# Fitting an antibody to a charged loop and helix surface of an Ancylostoma SCP protein

The site on this SCP domain-containing protein from Ancylostoma posed a mixed chemical problem. A loop carrying acidic residues and prolines lay beside helices where hydrophobic side chains mingled with positive charge. An antibody Fv had to cover the nonpolar surface while accommodating charges of both signs.

Target sequence: MFSAGLLFLVRKPISPLKQFYHRRYHLILCLCKVFLQLFNIFEMGSTFRENCDPSVGTFPNPNSVLNPLAKLIEETSGKPLYSCALEPRAYLKFVQLTPEQWNKVYGNVKYKKELVYTTEKDENDLENPRMLVEEAVAKWSDELQQIQGGKFGCIVDRKKNSHKLIYKLGCLFI

Starting Fv: VH: QVQLVQSGAEVKKPGASVKVSCKASGYTFTSYAMHWVRQAPGQGLEWMGYINTYDGNTKYNEKFKGKATMTSDTSASTAYMELSSLRSDDTAVYYCARRSPKSLSFGYWGQGTTVTVSS VL: DIVMTQSPSTLSASVGDRVTITCKASQSIEGYLAWYQQKPGKAPKLLISDPLPHESGVPSRFSGSGSGTEFTLTISSLQPDDFATYFCQQNEGSPRTFGQGTKLEIK

Predicted starting complex, target first:
């Protein structure tokens, strides 16, 4: 009762409609694989902060702040591309130059946004780069939602004042 | 005050390897990546890559992946570049370089190390 | 890779002349360009880079201009010490790339 009817049914050719669905299903899977590979190539080909020369202000390991900052900004805004070359310019803007000195050199350059976050921590607290990034992005949340495309670069600076550490994070968007 | 002092000239046979050193002084070694740039005889400059002296991570120009290996010794404030499986077209001057404080451009250079590969 | 093309390859000039050297990028680099001077047997010396137009100790006769894909280095009045090879370099993309060089020779 087992063998003849079951073997005969297994040998039946696939109906034209089933063949049509098999072909469409394989095509869809192939297209999804190609899309995922293109997405991975796009993700690997995008400019992100990890490709930058380590930028230095007075913060000891700027990569510990700027890499996750850049990534979080890319994830929470309209996908601006990171520009390593904007880092020295941001440092001049937010840390070294007065507004008057800046305008003398860069007064003709227009930026979409200029975002700054300053905070104080006790010098004896464990330094927490993730917390600094999350605080800055939280402060900038509404502004970041307005960013679409373009390029950006950021800095992090740390100063000691008495028993306090003063942190400044700043980003320029073009 | 920033100084980058490289190891002396090397003459090697094809198939050998060479390790060039770059001793840094006058700044906090872990605060700046060390870059390597090569210049073949009578030719222009080629960026080879860098080592992040703080965490040891490297970035190579794709052209030099598998040829060059960059390392550092933070206790000695010294960066190294090793070239493997040397060929005659690896004959060049090799520079270490560090960026200027206010730009991505190379404001500080070692004196160069000539590597000659000949049979 | 961003290709940097300098012109001319060789430039002959006399002391006191004004000269320009051109560097063209294969794609826009937003003005993130450096200029280096190199003398025989010596390491390159940085002359000009974004964001600041002049390095400390570089004579005022050296100036850079341009944006996008075309950049110039100008030496307003050549001095004997200025006869050297000049390279441009872009800092916008990875890998960092140099122009092939311009040799400035005495006429």
């Amino acid at each position: 009762m087992f063998s003849a009817g079951l073997l005969f049914l297994v040998r039946k050719p696939i109906s034209p409609l089933k063949q049509f669905y098999h072909r469409r299903y394989h095509l869809i899977l192939c297209l999804c694989k190609v899309f995922l590979q293109l997405f991975n190539i796009f993700e690997m080909g995008s400019t992100f902060r990890e490709n930058c020369d380590p930028s230095v202000g007075t913060f000891p390991n700027p990569n510990s702040v700027l890499n996750p900052l850049a990534k979080l900004i890319e994830e929470t805004s309209g996908k601006p591309l990171y520009s390593c070359a904007l880092e020295p310019r941001a440092y001049l803007k937010f840390v070294q130059l007065t507004p008057e000195q800046w305008n003398k050199v860069y007064g003709n350059v227009k930026y979409k946004k200029e975002l700054v976050y300053t905070t104080e921590k006790d010098e004896n607290d464990l330094e927490n780069p993730r917390m600094l990034v999350e605080e800055a992005v939280a402060k900038w949340s509404d502004e970041l939602q307005q960013i679409q495309g373009g390029k950006f670069g950021c800095i992090v600076d740390r100063k000691k004042n008495s028993h306090k550490l003063i942190y400044k994070l700043g980003c320029l968007f073009i | 005050q920033v100084q980058l002092v490289q190891s002396g000239a090397e003459v090697k046979k094809p198939g050998a390897s060479v390790k060039v050193s770059c001793k840094a002084s006058g700044y906090t070694f872990t605060s700046y990546a060390m870059h390597w740039v090569r210049q073949a005889p009578g030719q222009g400059l080629e960026w080879m890559g860098y080592i992040n002296t703080y965490d040891g991570n490297t970035k190579y120009n794709e052209k030099f992946k598998g040829k060059a290996t960059m390392t550092s010794d933070t206790s000695a404030s010294t960066a190294y570049m090793e070239l493997s499986s040397l060929r005659s077209d690896d004959t060049a001057v090799y520079y270490c370089a560090r960026r200027s404080p206010k730009s991505l451009s190379f404001g500080y250079w070692g004196q160069g190390t000539t590597v000659t590969v000949s049979s | 890779d961003i290709v940097m093309t300098q012109s001319p390859s060789t430039l002959s000039a006399s002391v006191g002349d004004r000269v320009t050297i051109t560097c063209k990028a294969s794609q826009s680099i937003e003005g993130y360009l450096a200029w280096y001077q190199q003398k025989p047997g010596k390491a390159p010396k940085l002359l000009i880079s974004d964001p600041l137009p002049h390095e400390s100790g570089v004579p005022s006769r050296f100036s850079g201009s341009g944006s996008g894909t075309e950049f110039t280095l100008t030496i307003s009045s050549l001095q004997p010490d200025d006869f050297a090879t000049y390279f441009c370099q872009q800092n916008e993309g990875s890998p960092r790339t140099f122009g092939q060089g311009t040799k400035l020779e005495i006429k």

All structures and binding effects were computed from models of the interface, and none was measured. H: and L: mark the binder's heavy and light chains, and unprefixed residues belong to the target. Numbering is sequential along each chain and follows no antibody scheme. Each step began from the best design so far, called the reference.

## Step 1: H:P101L

It seemed from the prediction that the H:P101L variant bound more strongly than the starting Fv, and it became the reference. In CDR-H3, H:Pro101 had only grazed Val56, and the leucine made no consistent contact, so the contacts did not explain the gain. Removing proline may have relaxed the loop backbone.

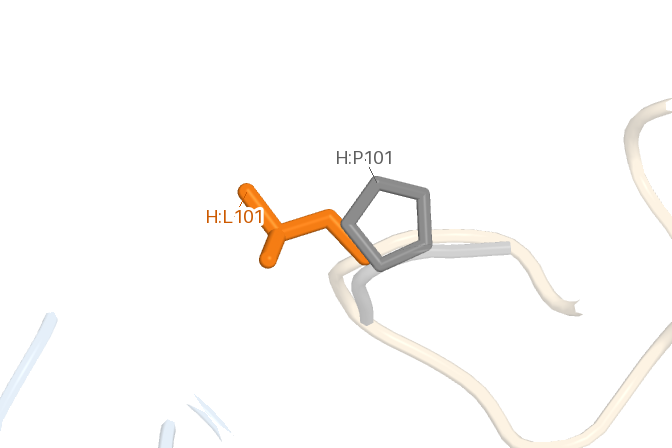
H:P101L, with the old side chain gray and the new one orange; target residues, blue in close-ups, were too distant to draw here. Here and below, any dashes link polar atoms that lie close in one sampled model; the text follows the consensus of the predictions, so the two can differ.

## Step 2: H:S31Y

With H:S31Y, binding was expected to be poorer, so serine stayed. H:Ser31 in CDR-H1 had brushed Ser55, whereas the tyrosine lay against Thr58 and Pro60. That extra packing apparently did not repay the cost of accommodating a large ring beside the target loop.

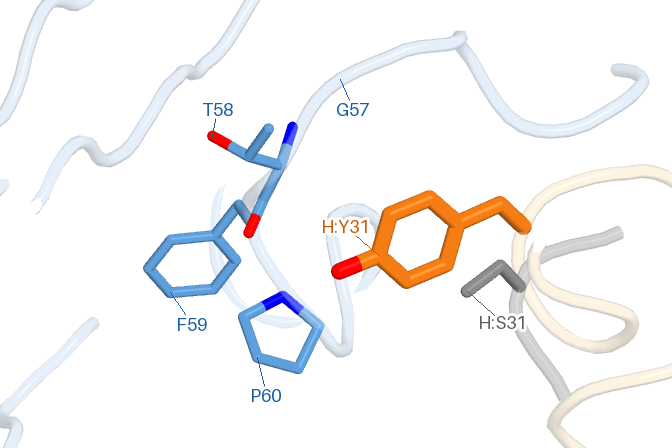
H:S31Y beside Gly57, Thr58, Phe59 and Pro60.

## Step 3: H:L104V

The predicted change in binding for H:L104V was a large decrease, and the reference stood. H:Leu104 in CDR-H3 had rested on Cys84, Ala85 and Pro88; with valine, the Fv could not be placed reliably. Valine is shorter and branches nearer the backbone, so it probably fitted this nonpolar patch poorly.

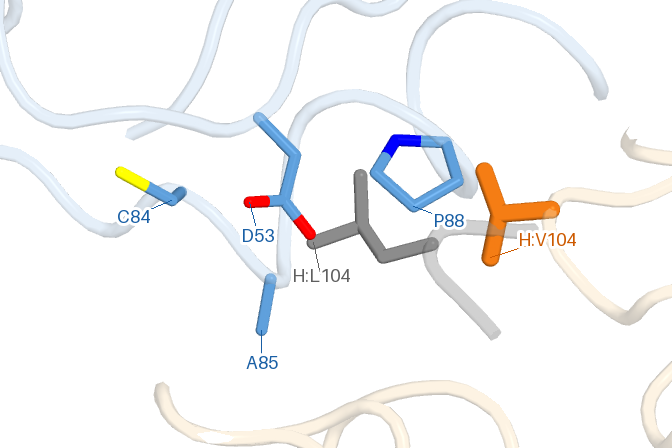
H:L104V with Asp53, Cys84, Ala85 and Pro88.

## Step 4: H:Y50S, H:N52L and L:N91L

Computed binding strength for H:Y50S, H:N52L and L:N91L together seemed lower than for the reference, and none was kept. In CDR-H2, H:Tyr50 had hydrogen-bonded to the Cys52 backbone and leaned on Pro54, while serine held no lasting contact. H:Leu52 met Pro54 as the asparagine had, and L:Leu91 in CDR-L3 added only a glancing contact with Ala85. Losing the tyrosine was a plausible cause, though this step did not isolate it.

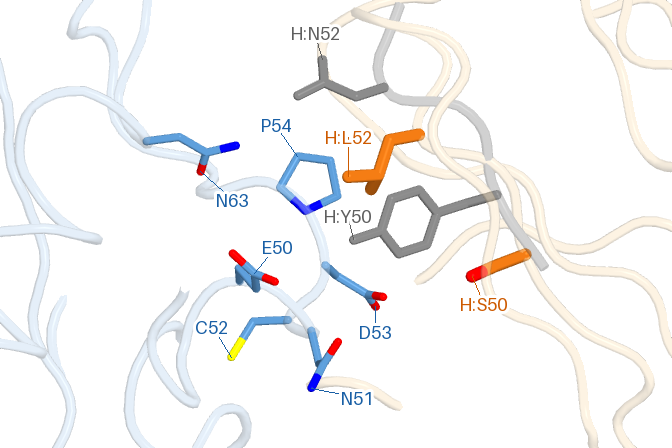
H:Y50S and H:N52L near Asn51, Cys52, Asp53 and Pro54.

## Step 5: H:R99W, H:S103I and L:E30W

The variant carrying H:R99W, H:S103I and L:E30W behaved in the model as a weaker binder and was set aside. In CDR-H3, H:Arg99 had packed against Asp53 and Ser55, but tryptophan merely skimmed Ser55, and H:Ile103 lost the serine's faint contact with Pro88. In CDR-L1, L:Glu30 had lightly touched Lys151 and Ile174, whereas tryptophan lay on Arg89.

The Fv also shifted. H:Leu104 left Cys84 and gained Leu92, L:Tyr32 reached Pro88 and hydrogen-bonded to the Arg89 backbone, and L:Glu92 lost its salt bridge to Lys151. No single replacement could be blamed.

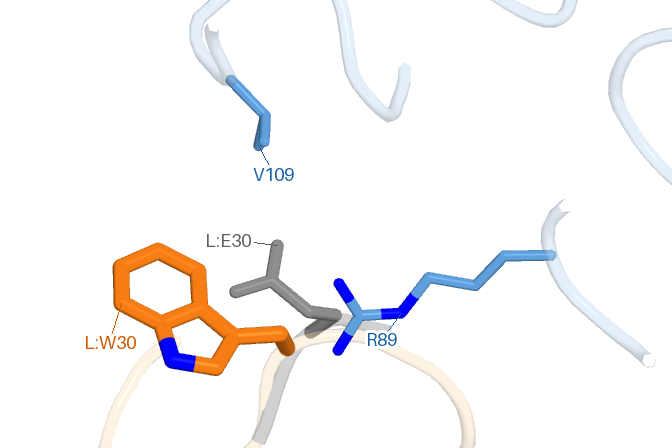
L:E30W near Arg89 and Val109, with the old binder superimposed on the new pose.

## Step 6: H:L104F

The H:L104F variant appeared, by computation, to bind far less strongly than the reference, so leucine remained. Its packing on Cys84, Ala85 and Pro88 gave way to an uncertain arrangement. Since both a smaller and a larger hydrophobic residue fared badly, this patch probably selected for shape as well as nonpolar character.

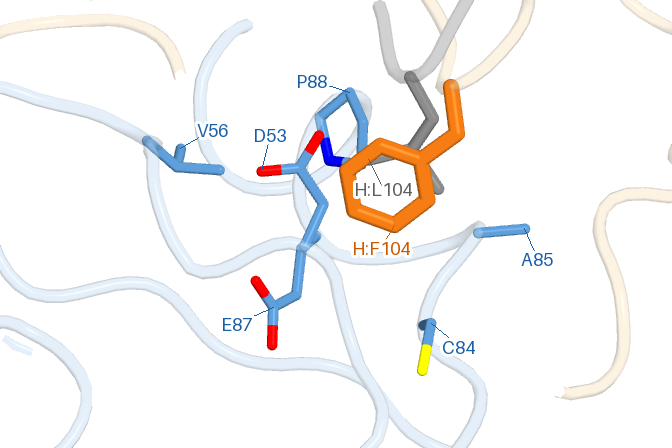
H:L104F among Asp53, Val56, Cys84, Ala85, Glu87 and Pro88.

## Step 7: L:R96T

Once L:R96T was made, binding was predicted to be poorer, and the replacement was dropped. L:Arg96 in CDR-L3 had formed a salt bridge with Asp53, while threonine made no stable contact. H:Arg99 paired with Asp53 instead and L:Pro53 met Val105, but these gains apparently fell short of compensating.

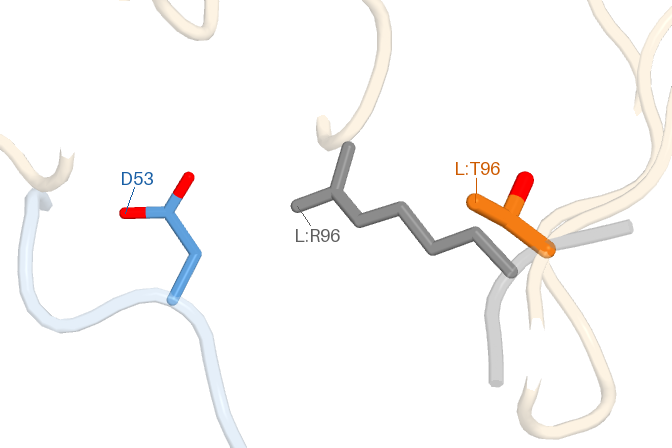
L:R96T beside Asp53.

## Step 8: L:R96L

For L:R96L, the computed change in binding was a decrease, leaving the reference unchanged. Leucine also gave up the salt bridge, and H:Arg99 again took over Asp53. Neither a small polar nor a hydrophobic side chain substituted, suggesting that arginine's charge and reach mattered here.

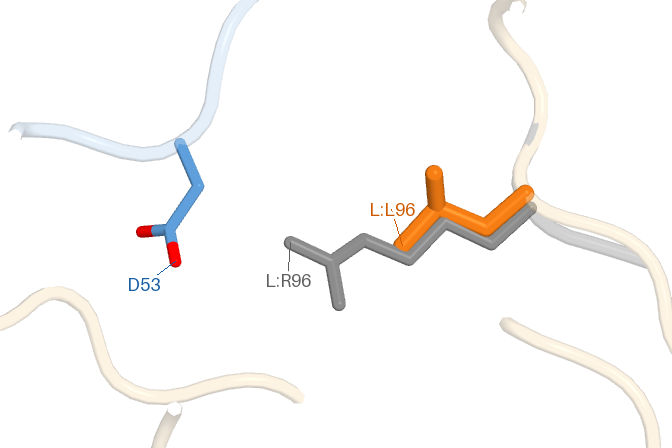
L:R96L beside Asp53.

## Step 9: L:E30R

Predicted binding strength for L:E30R was far lower than for the reference, and glutamate stayed. L:Glu30 had been in marginal contact with Lys151 and Ile174, and the variant yielded no trustworthy complex. A bulkier, positive side chain near Lys151 may have exchanged attraction for repulsion.

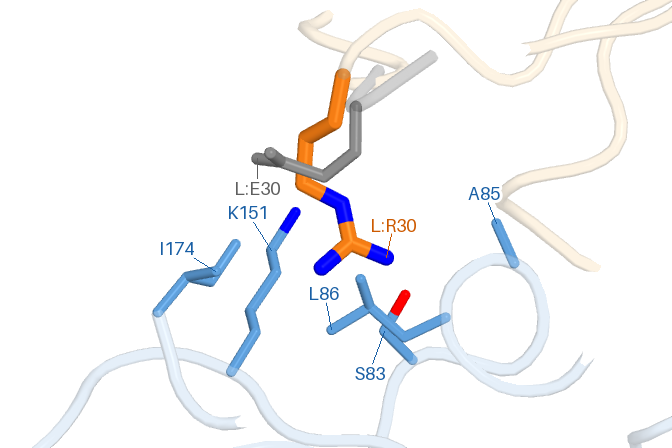
L:E30R superimposed on the earlier design's pose, near Ser83, Ala85, Leu86, Lys151 and Ile174.

## Step 10: H:N52R

Variant H:N52R was modelled as a severely compromised binder and was discarded. H:Asn52 had sat against Pro54, but with arginine no dependable binding mode emerged. Leucine had preserved that contact in step 4, so arginine's length or charge may have been the difficulty.

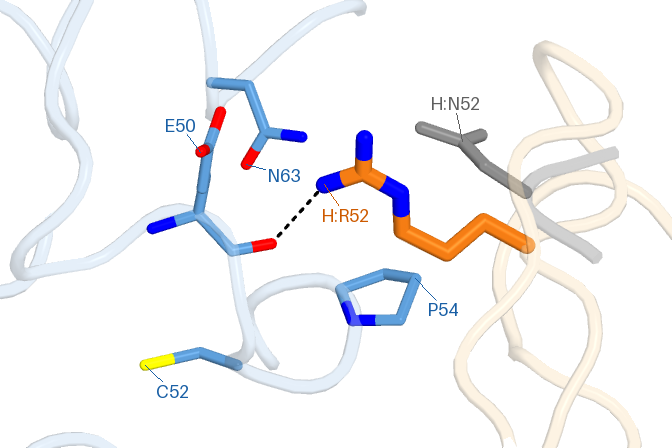
H:N52R with Glu50, Cys52, Pro54 and Asn63.

## Step 11: H:R99H, H:K102M and L:L52W

It seemed that the H:R99H, H:K102M and L:L52W variant bound far less strongly in the model, and the reference was retained. H:Arg99 had contacted Asp53 and Ser55, H:Lys102 in CDR-H3 had lain on Leu92, and L:Leu52 in CDR-L2 had lacked a steady partner. The variant's placement was too uncertain to assign contacts. Removing two positive charges from a loop that met Asp53 may have hurt, but the three effects were inseparable.

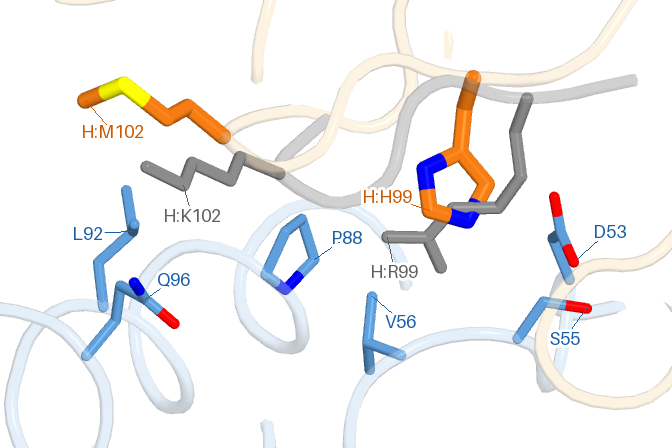
H:R99H and H:K102M with Asp53, Ser55, Val56, Pro88, Leu92 and Gln96.

## Step 12: H:Y50A

With H:Y50A in place, binding was expected to be poorer, so tyrosine was kept. Alanine lost both the hydrogen bond to the Cys52 backbone and the packing on Pro54, although L:Glu30 gained a salt bridge to Lys151. This single replacement supported the suspicion from step 4 that the tyrosine mattered, without separating ring from hydroxyl.

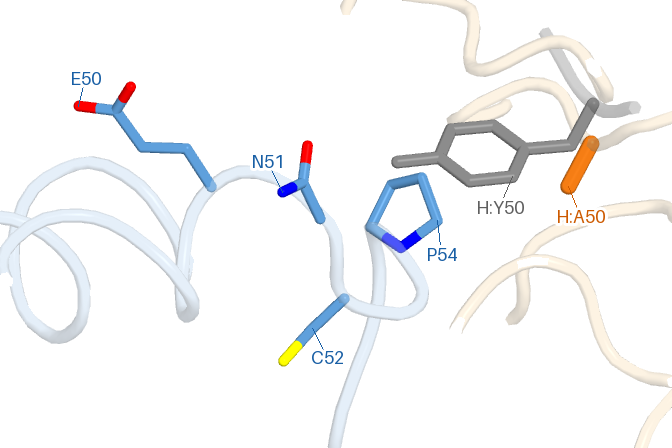
H:Y50A near Glu50, Asn51, Cys52 and Pro54.

## Step 13: L:Y32F

The predicted change in binding for L:Y32F was an increase, making this the new reference. L:Tyr32 in CDR-L1 had held no persistent contact in the previous reference, whereas phenylalanine settled on Ala85 and Leu86. L:Glu30 also formed a salt bridge with Lys151. Without a hydroxyl to desolvate, the ring could presumably approach the nonpolar helix face more easily.

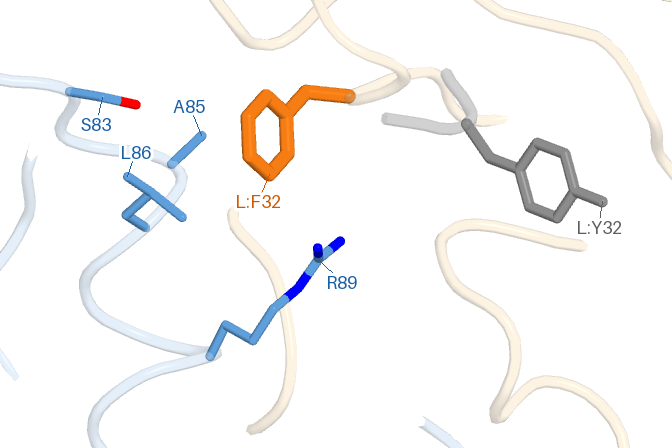
L:Y32F near Ser83, Ala85, Leu86 and Arg89, with the old binder superimposed on the new pose.

## Step 14: L:G31D, L:L52F and L:E92D

Modelled binding strength for L:G31D, L:L52F and L:E92D together seemed higher than for the reference, and all three were carried forward. In CDR-L1, L:Asp31 formed a salt bridge with Arg89 where glycine had lacked a partner. L:Leu52 had by now rested on Tyr106, a contact that phenylalanine lost. In CDR-L3, L:Asp92 kept the salt bridge to Lys151 but gave up the glutamate's packing on it and hydrogen bond to Ser83. Elsewhere, H:Tyr50 gained packing on Asn51, and L:Pro51 on Arg89. The new ion pair was an appealing explanation, but it was never tested alone.

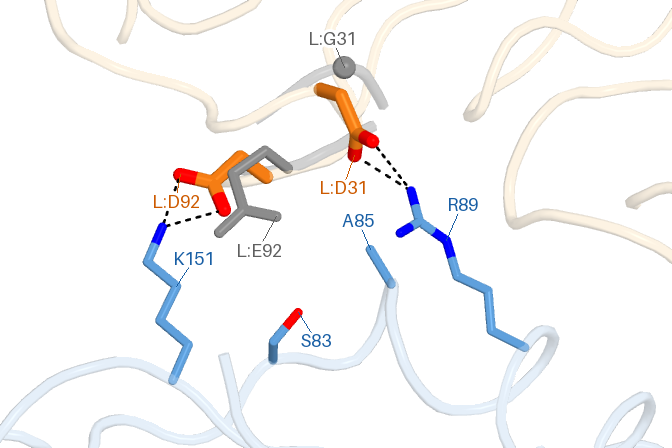
L:E92D and L:G31D with Ser83, Ala85, Arg89 and Lys151.

## The resulting Fv

The best design came from step 14 and carried H:P101L, L:G31D, L:Y32F, L:L52F and L:E92D. It was predicted to bind far better than the start, through a confidently modelled interface in which H:Leu101 now packed against Val56, Tyr91 and Leu92.

Final Fv: VH: QVQLVQSGAEVKKPGASVKVSCKASGYTFTSYAMHWVRQAPGQGLEWMGYINTYDGNTKYNEKFKGKATMTSDTSASTAYMELSSLRSDDTAVYYCARRSLKSLSFGYWGQGTTVTVSS VL: DIVMTQSPSTLSASVGDRVTITCKASQSIEDFLAWYQQKPGKAPKLLISDPFPHESGVPSRFSGSGSGTEFTLTISSLQPDDFATYFCQQNDGSPRTFGQGTKLEIK

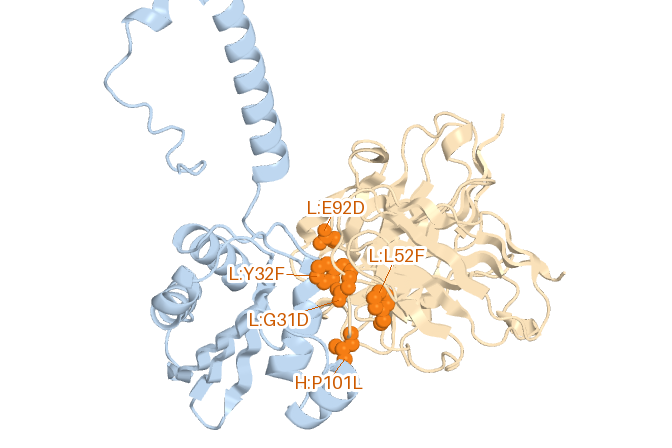
The whole final complex, with the target pale blue, the binder pale orange and side chains that differ from the start as orange spheres.

## What this target wanted from a binder

At the acidic loop, the predictions favored arginine at L:96 to pair with Asp53, alongside a hydrogen bond from H:His35 and packing by H:Arg99. They preferred tyrosine at H:50, which reached the loop backbone, and asparagine over arginine at H:52.

On the helical face, they favored closely fitted nonpolar side chains: leucine at H:104 against Cys84, Ala85 and Pro88, phenylalanine at L:32 against Ala85 and Leu86, and leucine over proline at H:101. Around these, the favored design answered basic residues with carboxylates, L:Asp31 and L:Asp50 for Arg89, and L:Glu30 and L:Asp92 for Lys151.

The predictions argued most strongly against resizing H:Leu104, placing arginine at L:30 or H:52, and combining H:R99H, H:K102M and L:L52W. They also disfavored shrinking H:Tyr50, removing the charge of L:Arg96, and putting tyrosine at H:31, where added contact came with weaker predicted binding.